A single arginine supplies the only positive charge in the site considered here, a patch of helices, strands and loops on a bacterial DUF433 domain-containing protein. The binder is a nanobody of 121 residues. All structures are models, and their effects on binding are estimates that no experiment has tested.

Target sequence: MESQPGVCGGEACIVRTRIPVWVLVQARRLNTSEADLLLAYPTLRAEDLANAWAYHRSHPEEIERQIQANEAA

Starting nanobody: QVQLVESGGGLVQAGGSLRLSCAASGFTIINSYPAWYRQAPGKEREWVAAIDPEGGITRYADSVKGRFTISRDNAKNTVYLQMNSLKPEDTAVYYCNVLRASSTSPSREYWGQGTQVTVSA

Numbering runs sequentially along each chain and follows no antibody scheme. Each trial alters the incumbent, the best design so far. Changed residues always belong to the binder, mostly in its three binding loops, CDR1 to CDR3.

## Trial 1: Position 109

Q: Is the variant with glutamate 109 to leucine, in CDR3, predicted to be the better binder?

A: Yes, predicted better, and it becomes the incumbent. The backbone hydrogen bond to the target's Asn70 persists, and leucine adds contact with its Trp22. A nonpolar side chain plausibly suits this aromatic neighbor better than a charged one.

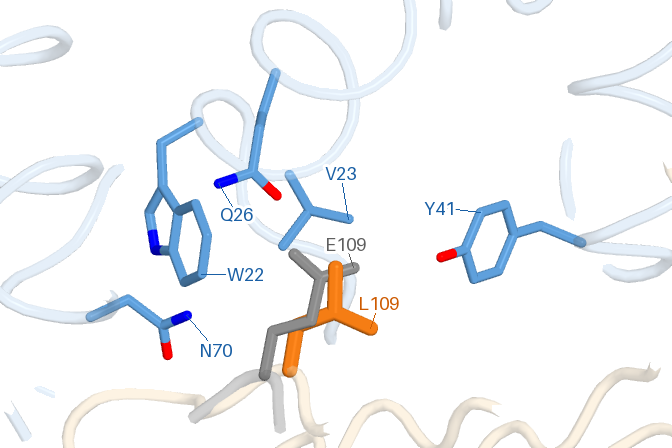
Glutamate 109 to leucine near the target's Trp22 and Asn70, with the old side chain gray, the new one orange and target residues blue. Each close-up shows one of several predicted models, with close polar atoms joined by dashes; some don't hold up in repeat predictions, and the text doesn't count them.

## Trial 2: Positions 33 and 99

Q: Are tyrosine 33 to lysine in CDR1 and leucine 99 to glycine in CDR3 likely to strengthen binding?

A: No, they probably weaken it greatly, and no reliable complex emerges. In the incumbent, Tyr33 hydrogen-bonds to the target's Thr17 backbone and Thr43 while resting on Ile19, Tyr41 and Thr43. Leu99 covers the target's Ile19, Val23 and Tyr41. Losing either side chain could undo this largely nonpolar core.

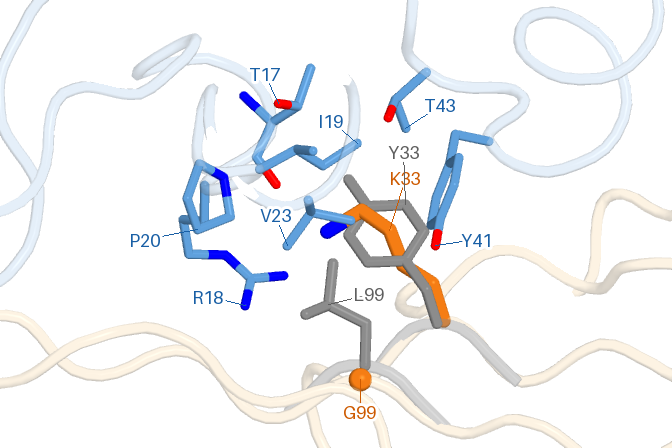
Tyrosine 33 to lysine and leucine 99 to glycine, laid onto the earlier pose by the target's Ile19 and Tyr41.

## Trial 3: Positions 33, 104, 105 and 107

Q: Are tyrosine 33 to glutamate, threonine 104 to isoleucine, serine 105 to alanine and serine 107 to asparagine predicted to strengthen or weaken binding?

A: Predicted to weaken it severely. Asn107 adds hydrogen bonds to the target's Cys8 and Glu11, while positions 104 and 105 contribute little before or after. Glu33 only grazes the target's Tyr41, and the binder's Ile57 and Leu99 lose packing. The missing tyrosine is a likely cause, though not isolated here.

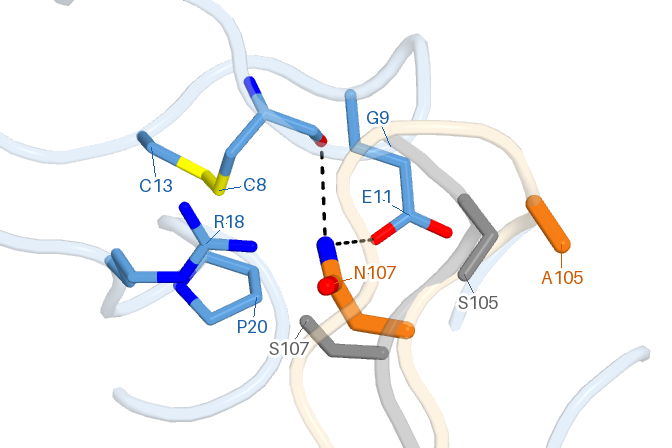
Serine 107 to asparagine and serine 105 to alanine near the target's Cys8, Gly9 and Glu11.

## Trial 4: Positions 106 and 108

Q: Could proline 106 to glutamine and arginine 108 to asparagine, both in CDR3, cost the binder some grip?

A: Yes, the predicted grip loosens. Both positions meet the target only lightly, 106 at Gly9 and Glu11 and 108 around Asn70, so contacts explain little. Proline may help by stiffening the loop.

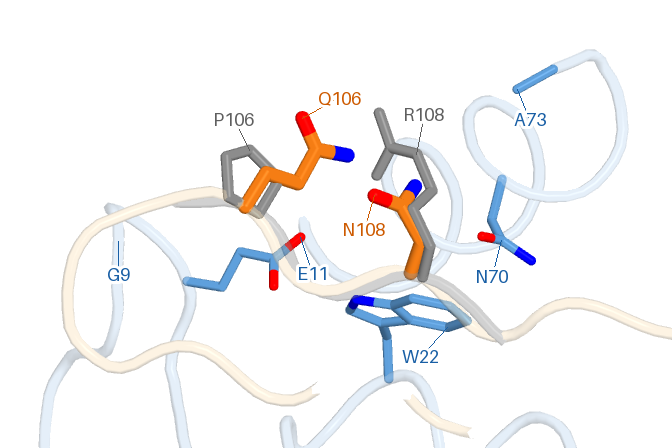
Proline 106 to glutamine and arginine 108 to asparagine near the target's Glu11 and Asn70.

## Trial 5: Positions 57, 58, 103 and 105

Q: Do isoleucine 57 to leucine, threonine 58 to isoleucine, serine 103 to aspartate and serine 105 to arginine give a better predicted binder?

A: Yes, predicted better, and all four carry forward. In CDR3, Asp103 keeps the backbone hydrogen bond to the target's Gly9 and adds a salt bridge to Arg18, pairing opposite charges. In CDR2, Leu57 extends its packing from the target's Pro42 to Thr43. Ile58 makes no lasting contact, and Arg105 only a faint one. The salt bridge is an attractive explanation, but the credit cannot be divided.

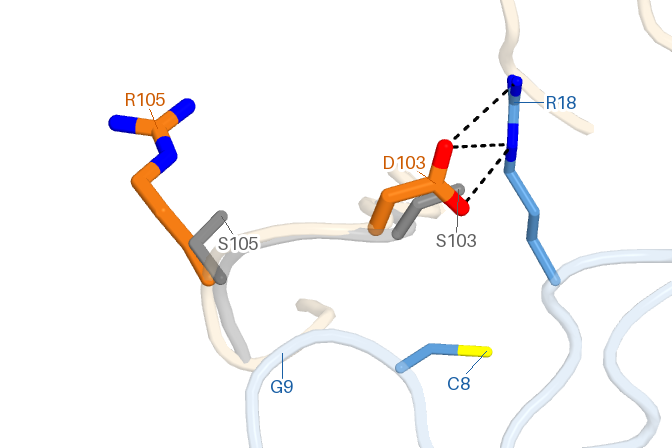
Serine 103 to aspartate and serine 105 to arginine beside the target's Cys8, Gly9 and Arg18.

## Trial 6: Position 52

Q: Is aspartate 52 to isoleucine, in CDR2, likely to strengthen binding?

A: No, it probably weakens it sharply. Isoleucine turns a glancing contact with the target's Pro42 into real packing, and the binder gains contacts with the target's Asp36 and Leu30. However, the binder's Tyr33 loses Ile19 and Thr43, hydrogen bond included. Asp52 may help keep that tyrosine seated.

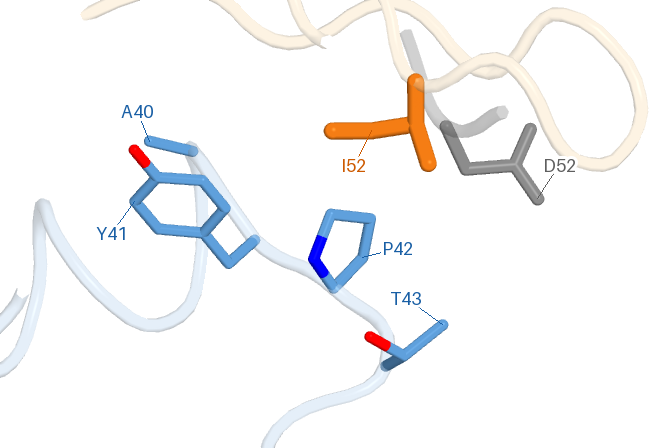
Aspartate 52 to isoleucine next to the target's Pro42 and Thr43.

## Trial 7: Position 59

Q: Is arginine 59 to valine, in CDR2, predicted to strengthen or weaken binding?

A: Predicted to weaken it greatly. Valine still lies against the target's Leu39 and Pro42, though the binder's Leu57 slips off Thr43. So small a difference hardly explains the drop; arginine's length or charge may matter.

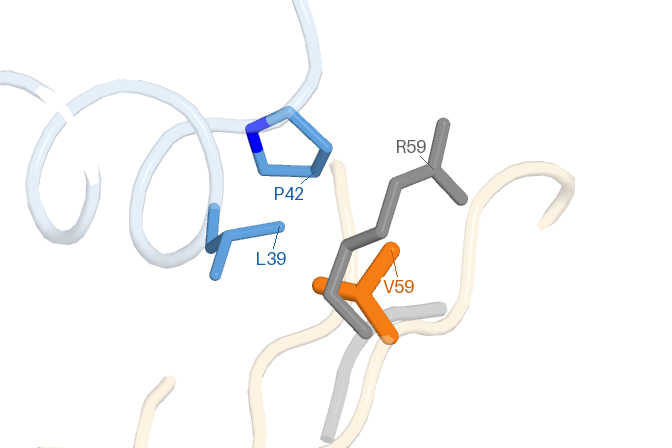
Arginine 59 to valine beside the target's Leu39 and Pro42.

## Trial 8: Position 33

Q: Could tyrosine 33 to phenylalanine cost the binder some grip?

A: Yes, the modeled grip loosens drastically. Removing just the hydroxyl eliminates the hydrogen bonds to the target's Thr17 and Thr43, and the ring retains only Tyr41. The binder's Leu57 also leaves Thr43. The hydroxyl appears to fix the ring in place.

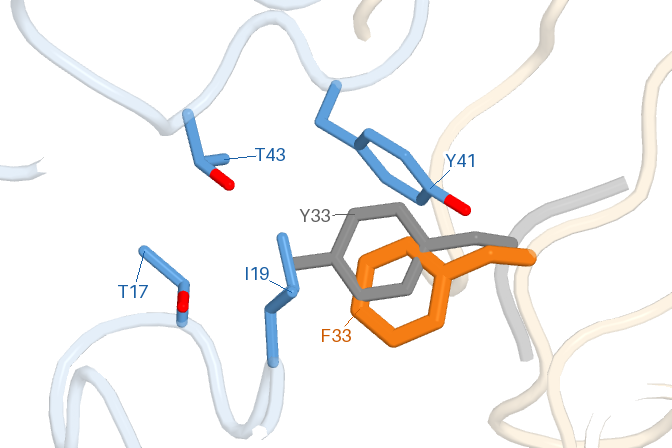
Tyrosine 33 to phenylalanine among the target's Thr17, Ile19, Tyr41 and Thr43.

## Trial 9: Positions 104 and 109

Q: Is the variant with threonine 104 to serine and leucine 109 to threonine predicted to bind better?

A: No, predicted far worse. Position 104 still just brushes the target's Gly9. Leu109, whose only steady contact in this incumbent is its backbone bond to Asn70, gives way to a threonine that also meets the target's Trp22 and Val23 and hydrogen-bonds to Gln26 and Asn70. These added contacts leave the loss unexplained.

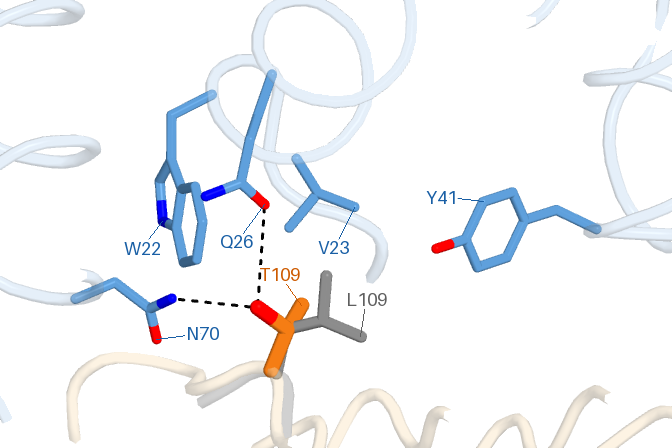
Leucine 109 to threonine near the target's Trp22, Val23, Gln26 and Asn70.

## Trial 10: Position 33

Q: Is tyrosine 33 to threonine likely to strengthen binding?

A: No, it probably weakens it greatly. Threonine has a hydroxyl but seems too short to deliver it, and holds no stable contact. The binder's Leu57 and Leu99 also lose packing, although its Trp111 reaches the target's Leu30.

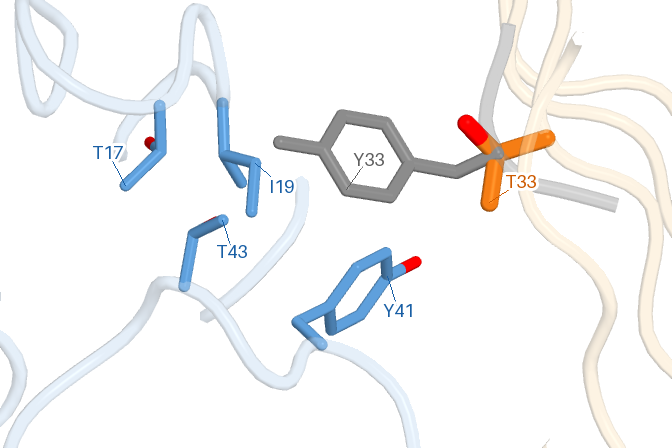
Tyrosine 33 to threonine by the target's Thr17, Tyr41 and Thr43.

## Trial 11: Positions 59, 105, 107 and 109

Q: Are arginine 59 to methionine, arginine 105 to isoleucine, serine 107 to isoleucine and leucine 109 to histidine predicted to strengthen or weaken binding?

A: Predicted to weaken it severely, with no dependable placement of the binder. The incumbent's Arg59 rests on the target's Leu39 and Pro42, and its Ser107 lies against Pro20 with a backbone bond to Glu11. Which change disrupts the fit is unknown.

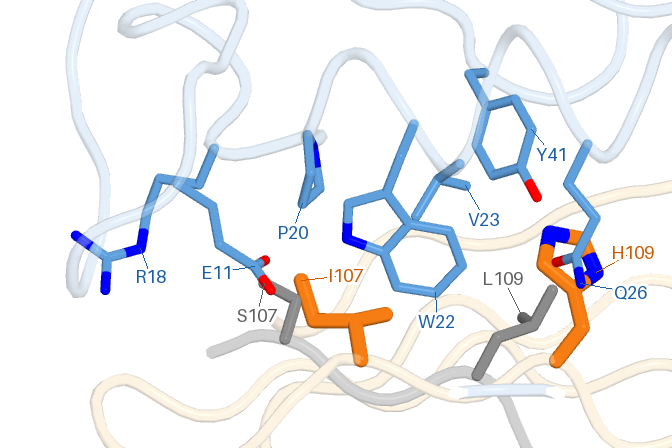
Serine 107 to isoleucine and leucine 109 to histidine near the target's Glu11, Pro20 and Trp22.

## Trial 12: Position 105

Q: Could arginine 105 to asparagine cost the binder some grip?

A: Yes, the predicted grip loosens. Both residues merely skim the target's Cys8 and Gly9, so contacts offer no explanation.

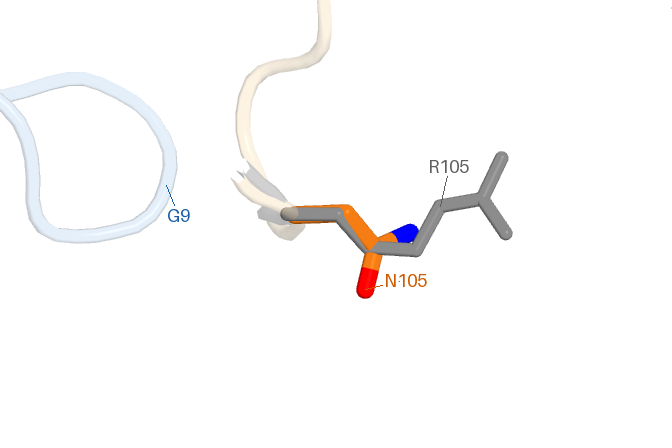
Arginine 105 to asparagine near the target's Gly9.

## Trial 13: Positions 50, 99, 101 and 108

Q: Do alanine 50 to threonine, leucine 99 to threonine, alanine 101 to glycine and arginine 108 to isoleucine give a better predicted binder?

A: No, predicted far worse, and the model finds no convincing complex. All four original residues pack against the target: Ala50 on Ala40, Leu99 on the patch around Ile19, Ala101 on Arg18, and Arg108 on Asn70 and Ala73. Disturbing them together may remove too much support.

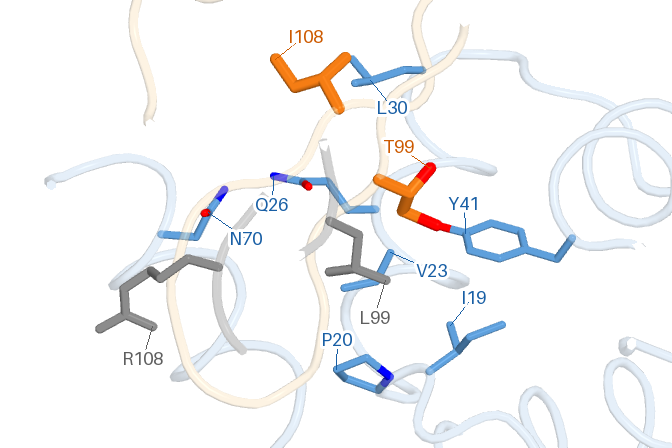
Leucine 99 to threonine and arginine 108 to isoleucine near the target's Ile19, Val23 and Asn70.

## Trial 14: Positions 51 and 101

Q: Are isoleucine 51 to valine in CDR2 and alanine 101 to leucine in CDR3 likely to strengthen binding?

A: Yes, likely, and this variant becomes the incumbent. Position 51 remains marginal, near the target's Pro42. Leu101 keeps the contact with the target's Arg18 and may cover its hydrocarbon stem better than alanine, though neither change is tested alone. The binder's Asp103 stops packing on Arg18 but keeps its salt bridge, and Pro106 settles against the target's Glu11.

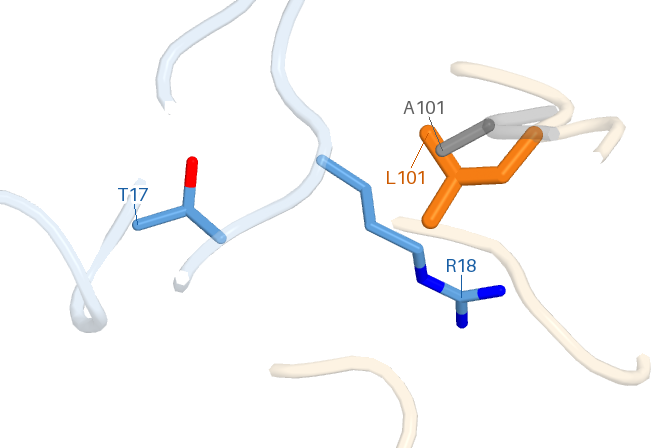
Alanine 101 to leucine beside the target's Thr17 and Arg18.

## Trial 15: Positions 107 and 109

Q: Are serine 107 to threonine and leucine 109 to histidine predicted to strengthen or weaken binding?

A: Predicted to weaken it greatly. Thr107 preserves serine's contacts and His109 adds a hydrogen bond to the target's Gln26, while the binder's Pro106 comes off Glu11. The cause is unclear, but as in trial 9, a polar residue at 109 accompanies a large loss.

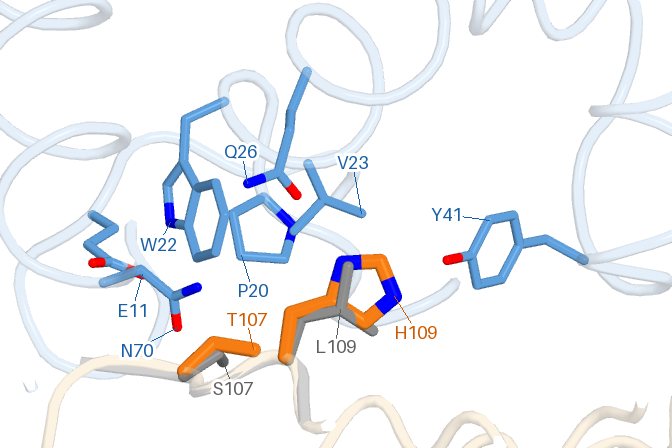
Serine 107 to threonine and leucine 109 to histidine near the target's Glu11, Pro20 and Gln26.

## Trial 16: Positions 51, 102, 105 and 109

Q: Could valine 51 to alanine, serine 102 to aspartate, arginine 105 to glutamine and leucine 109 to methionine cost the binder some grip?

A: No, the predicted grip stays about as before, and the incumbent remains. Asp102 gains a backbone hydrogen bond to the target's Gly9, and Met109, nonpolar like leucine, reaches the target's Val23. Positions 51 and 105 stay peripheral. Gains and losses may cancel.

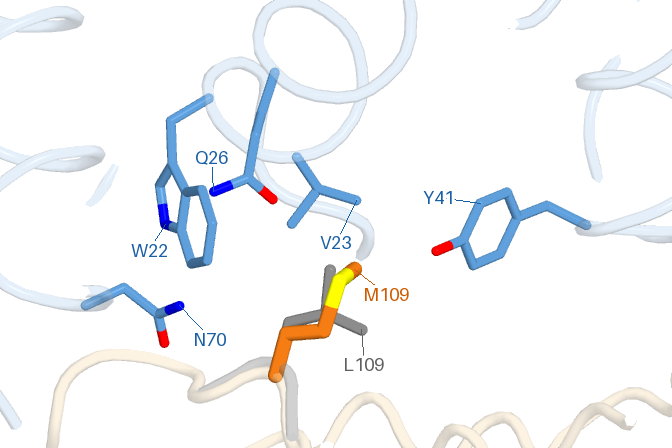
Leucine 109 to methionine near the target's Trp22, Val23 and Asn70.

## Trial 17: Positions 33, 57, 59 and 107

Q: Do tyrosine 33 to arginine, leucine 57 to tryptophan, arginine 59 to asparagine and serine 107 to arginine give a better predicted binder?

A: No, predicted far worse, with no trustworthy binding position. The binder's Tyr33, Leu57 and Arg59 all meet the target's Pro42 in the incumbent, so replacing them together probably dismantles that cluster.

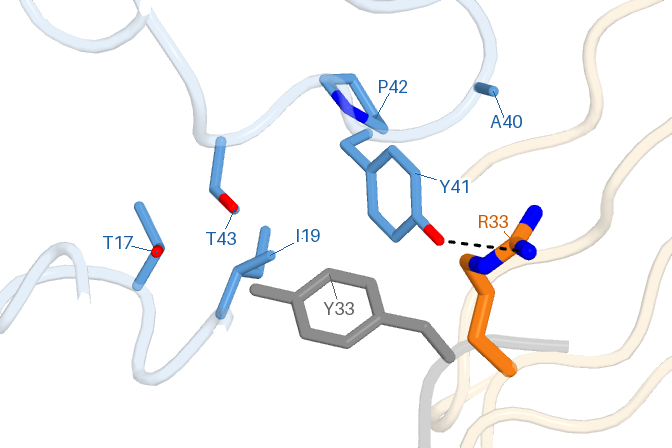
Tyrosine 33 to arginine by the target's Thr17, Tyr41, Pro42 and Thr43.

## Trial 18: Position 99

Q: Is leucine 99 to tyrosine likely to strengthen binding?

A: No, it probably weakens it severely, and the complex cannot be modeled with confidence. Leucine fits among the target's Ile19, Val23 and Tyr41, where a larger, rigid ring with a polar tip may lack room.

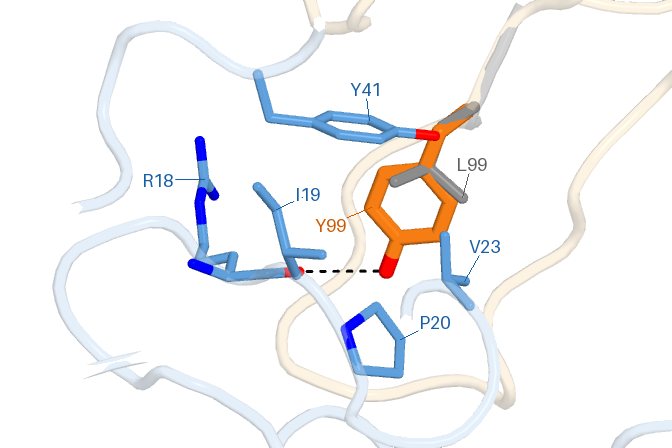
Leucine 99 to tyrosine among the target's Ile19, Val23 and Tyr41.

## Trial 19: Position 33

Q: Is tyrosine 33 to valine predicted to strengthen or weaken binding?

A: Predicted to weaken it greatly. Valine touches only the target's Tyr41 and forms neither hydrogen bond. The binder's Leu57 loses Thr43 and Leu99 loses Ile19, although Leu109 regains Trp22. Nonpolar character alone seems insufficient here.

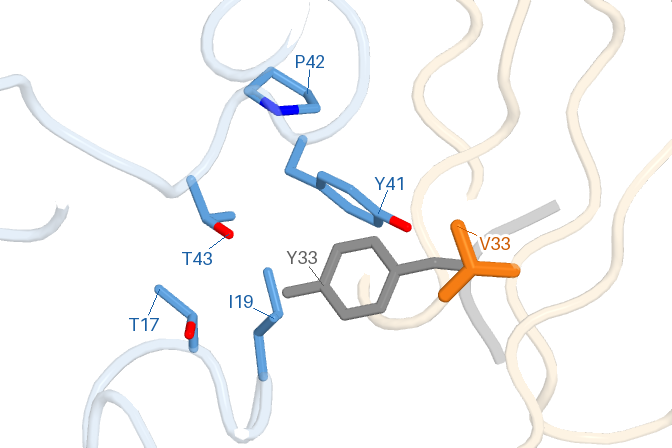
Tyrosine 33 to valine near the target's Ile19, Tyr41 and Thr43.

## What the target wants

The best design comes from trial 14 and includes the changes from trials 1 and 5. Its modeled interface is confident, and it is predicted to bind far better than the starting nanobody.

Final sequence: QVQLVESGGGLVQAGGSLRLSCAASGFTIINSYPAWYRQAPGKEREWVAAVDPEGGLIRYADSVKGRFTISRDNAKNTVYLQMNSLKPEDTAVYYCNVLRLSDTRPSRLYWGQGTQVTVSA

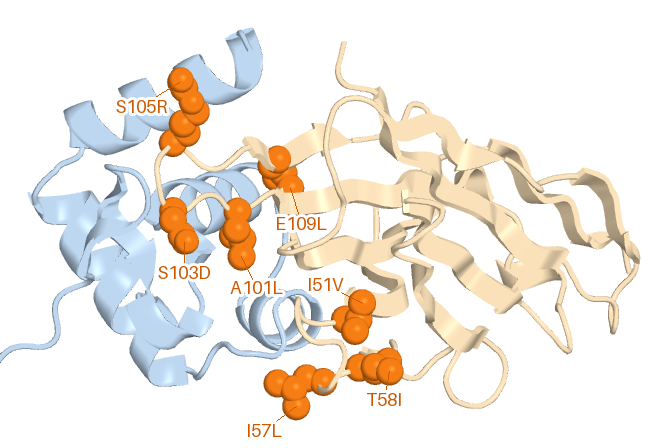
The final complex, with the target pale blue, the binder pale orange and side chains that differ from the start as orange spheres.

The predictions favor a core built on the binder's Tyr33, whose ring lies against the target's Ile19 and Tyr41 and whose hydroxyl reaches Thr17 and Thr43. Beside it, they favor a medium-sized aliphatic side chain, Leu99, against the target's Ile19, Val23 and Tyr41. The binder's Trp47, Ala50, Leu57 and Arg59 cover the target from Leu39 to Thr43, with Asp52 apparently in support.

At the target's Arg18, the favored design pairs a negative charge at binder position 103 with leucine at 101, though both arrive alongside other changes. Further along CDR3, it keeps Arg105, Pro106, Ser107 and Arg108, with a nonpolar residue at 109.

The predictions argue against replacing Tyr33, even with phenylalanine, against an aromatic ring at 99, and against small branched nonpolar residues at 52 or 59. Polar residues at 109 also look risky: extra hydrogen bonds do not by themselves bring better predicted binding.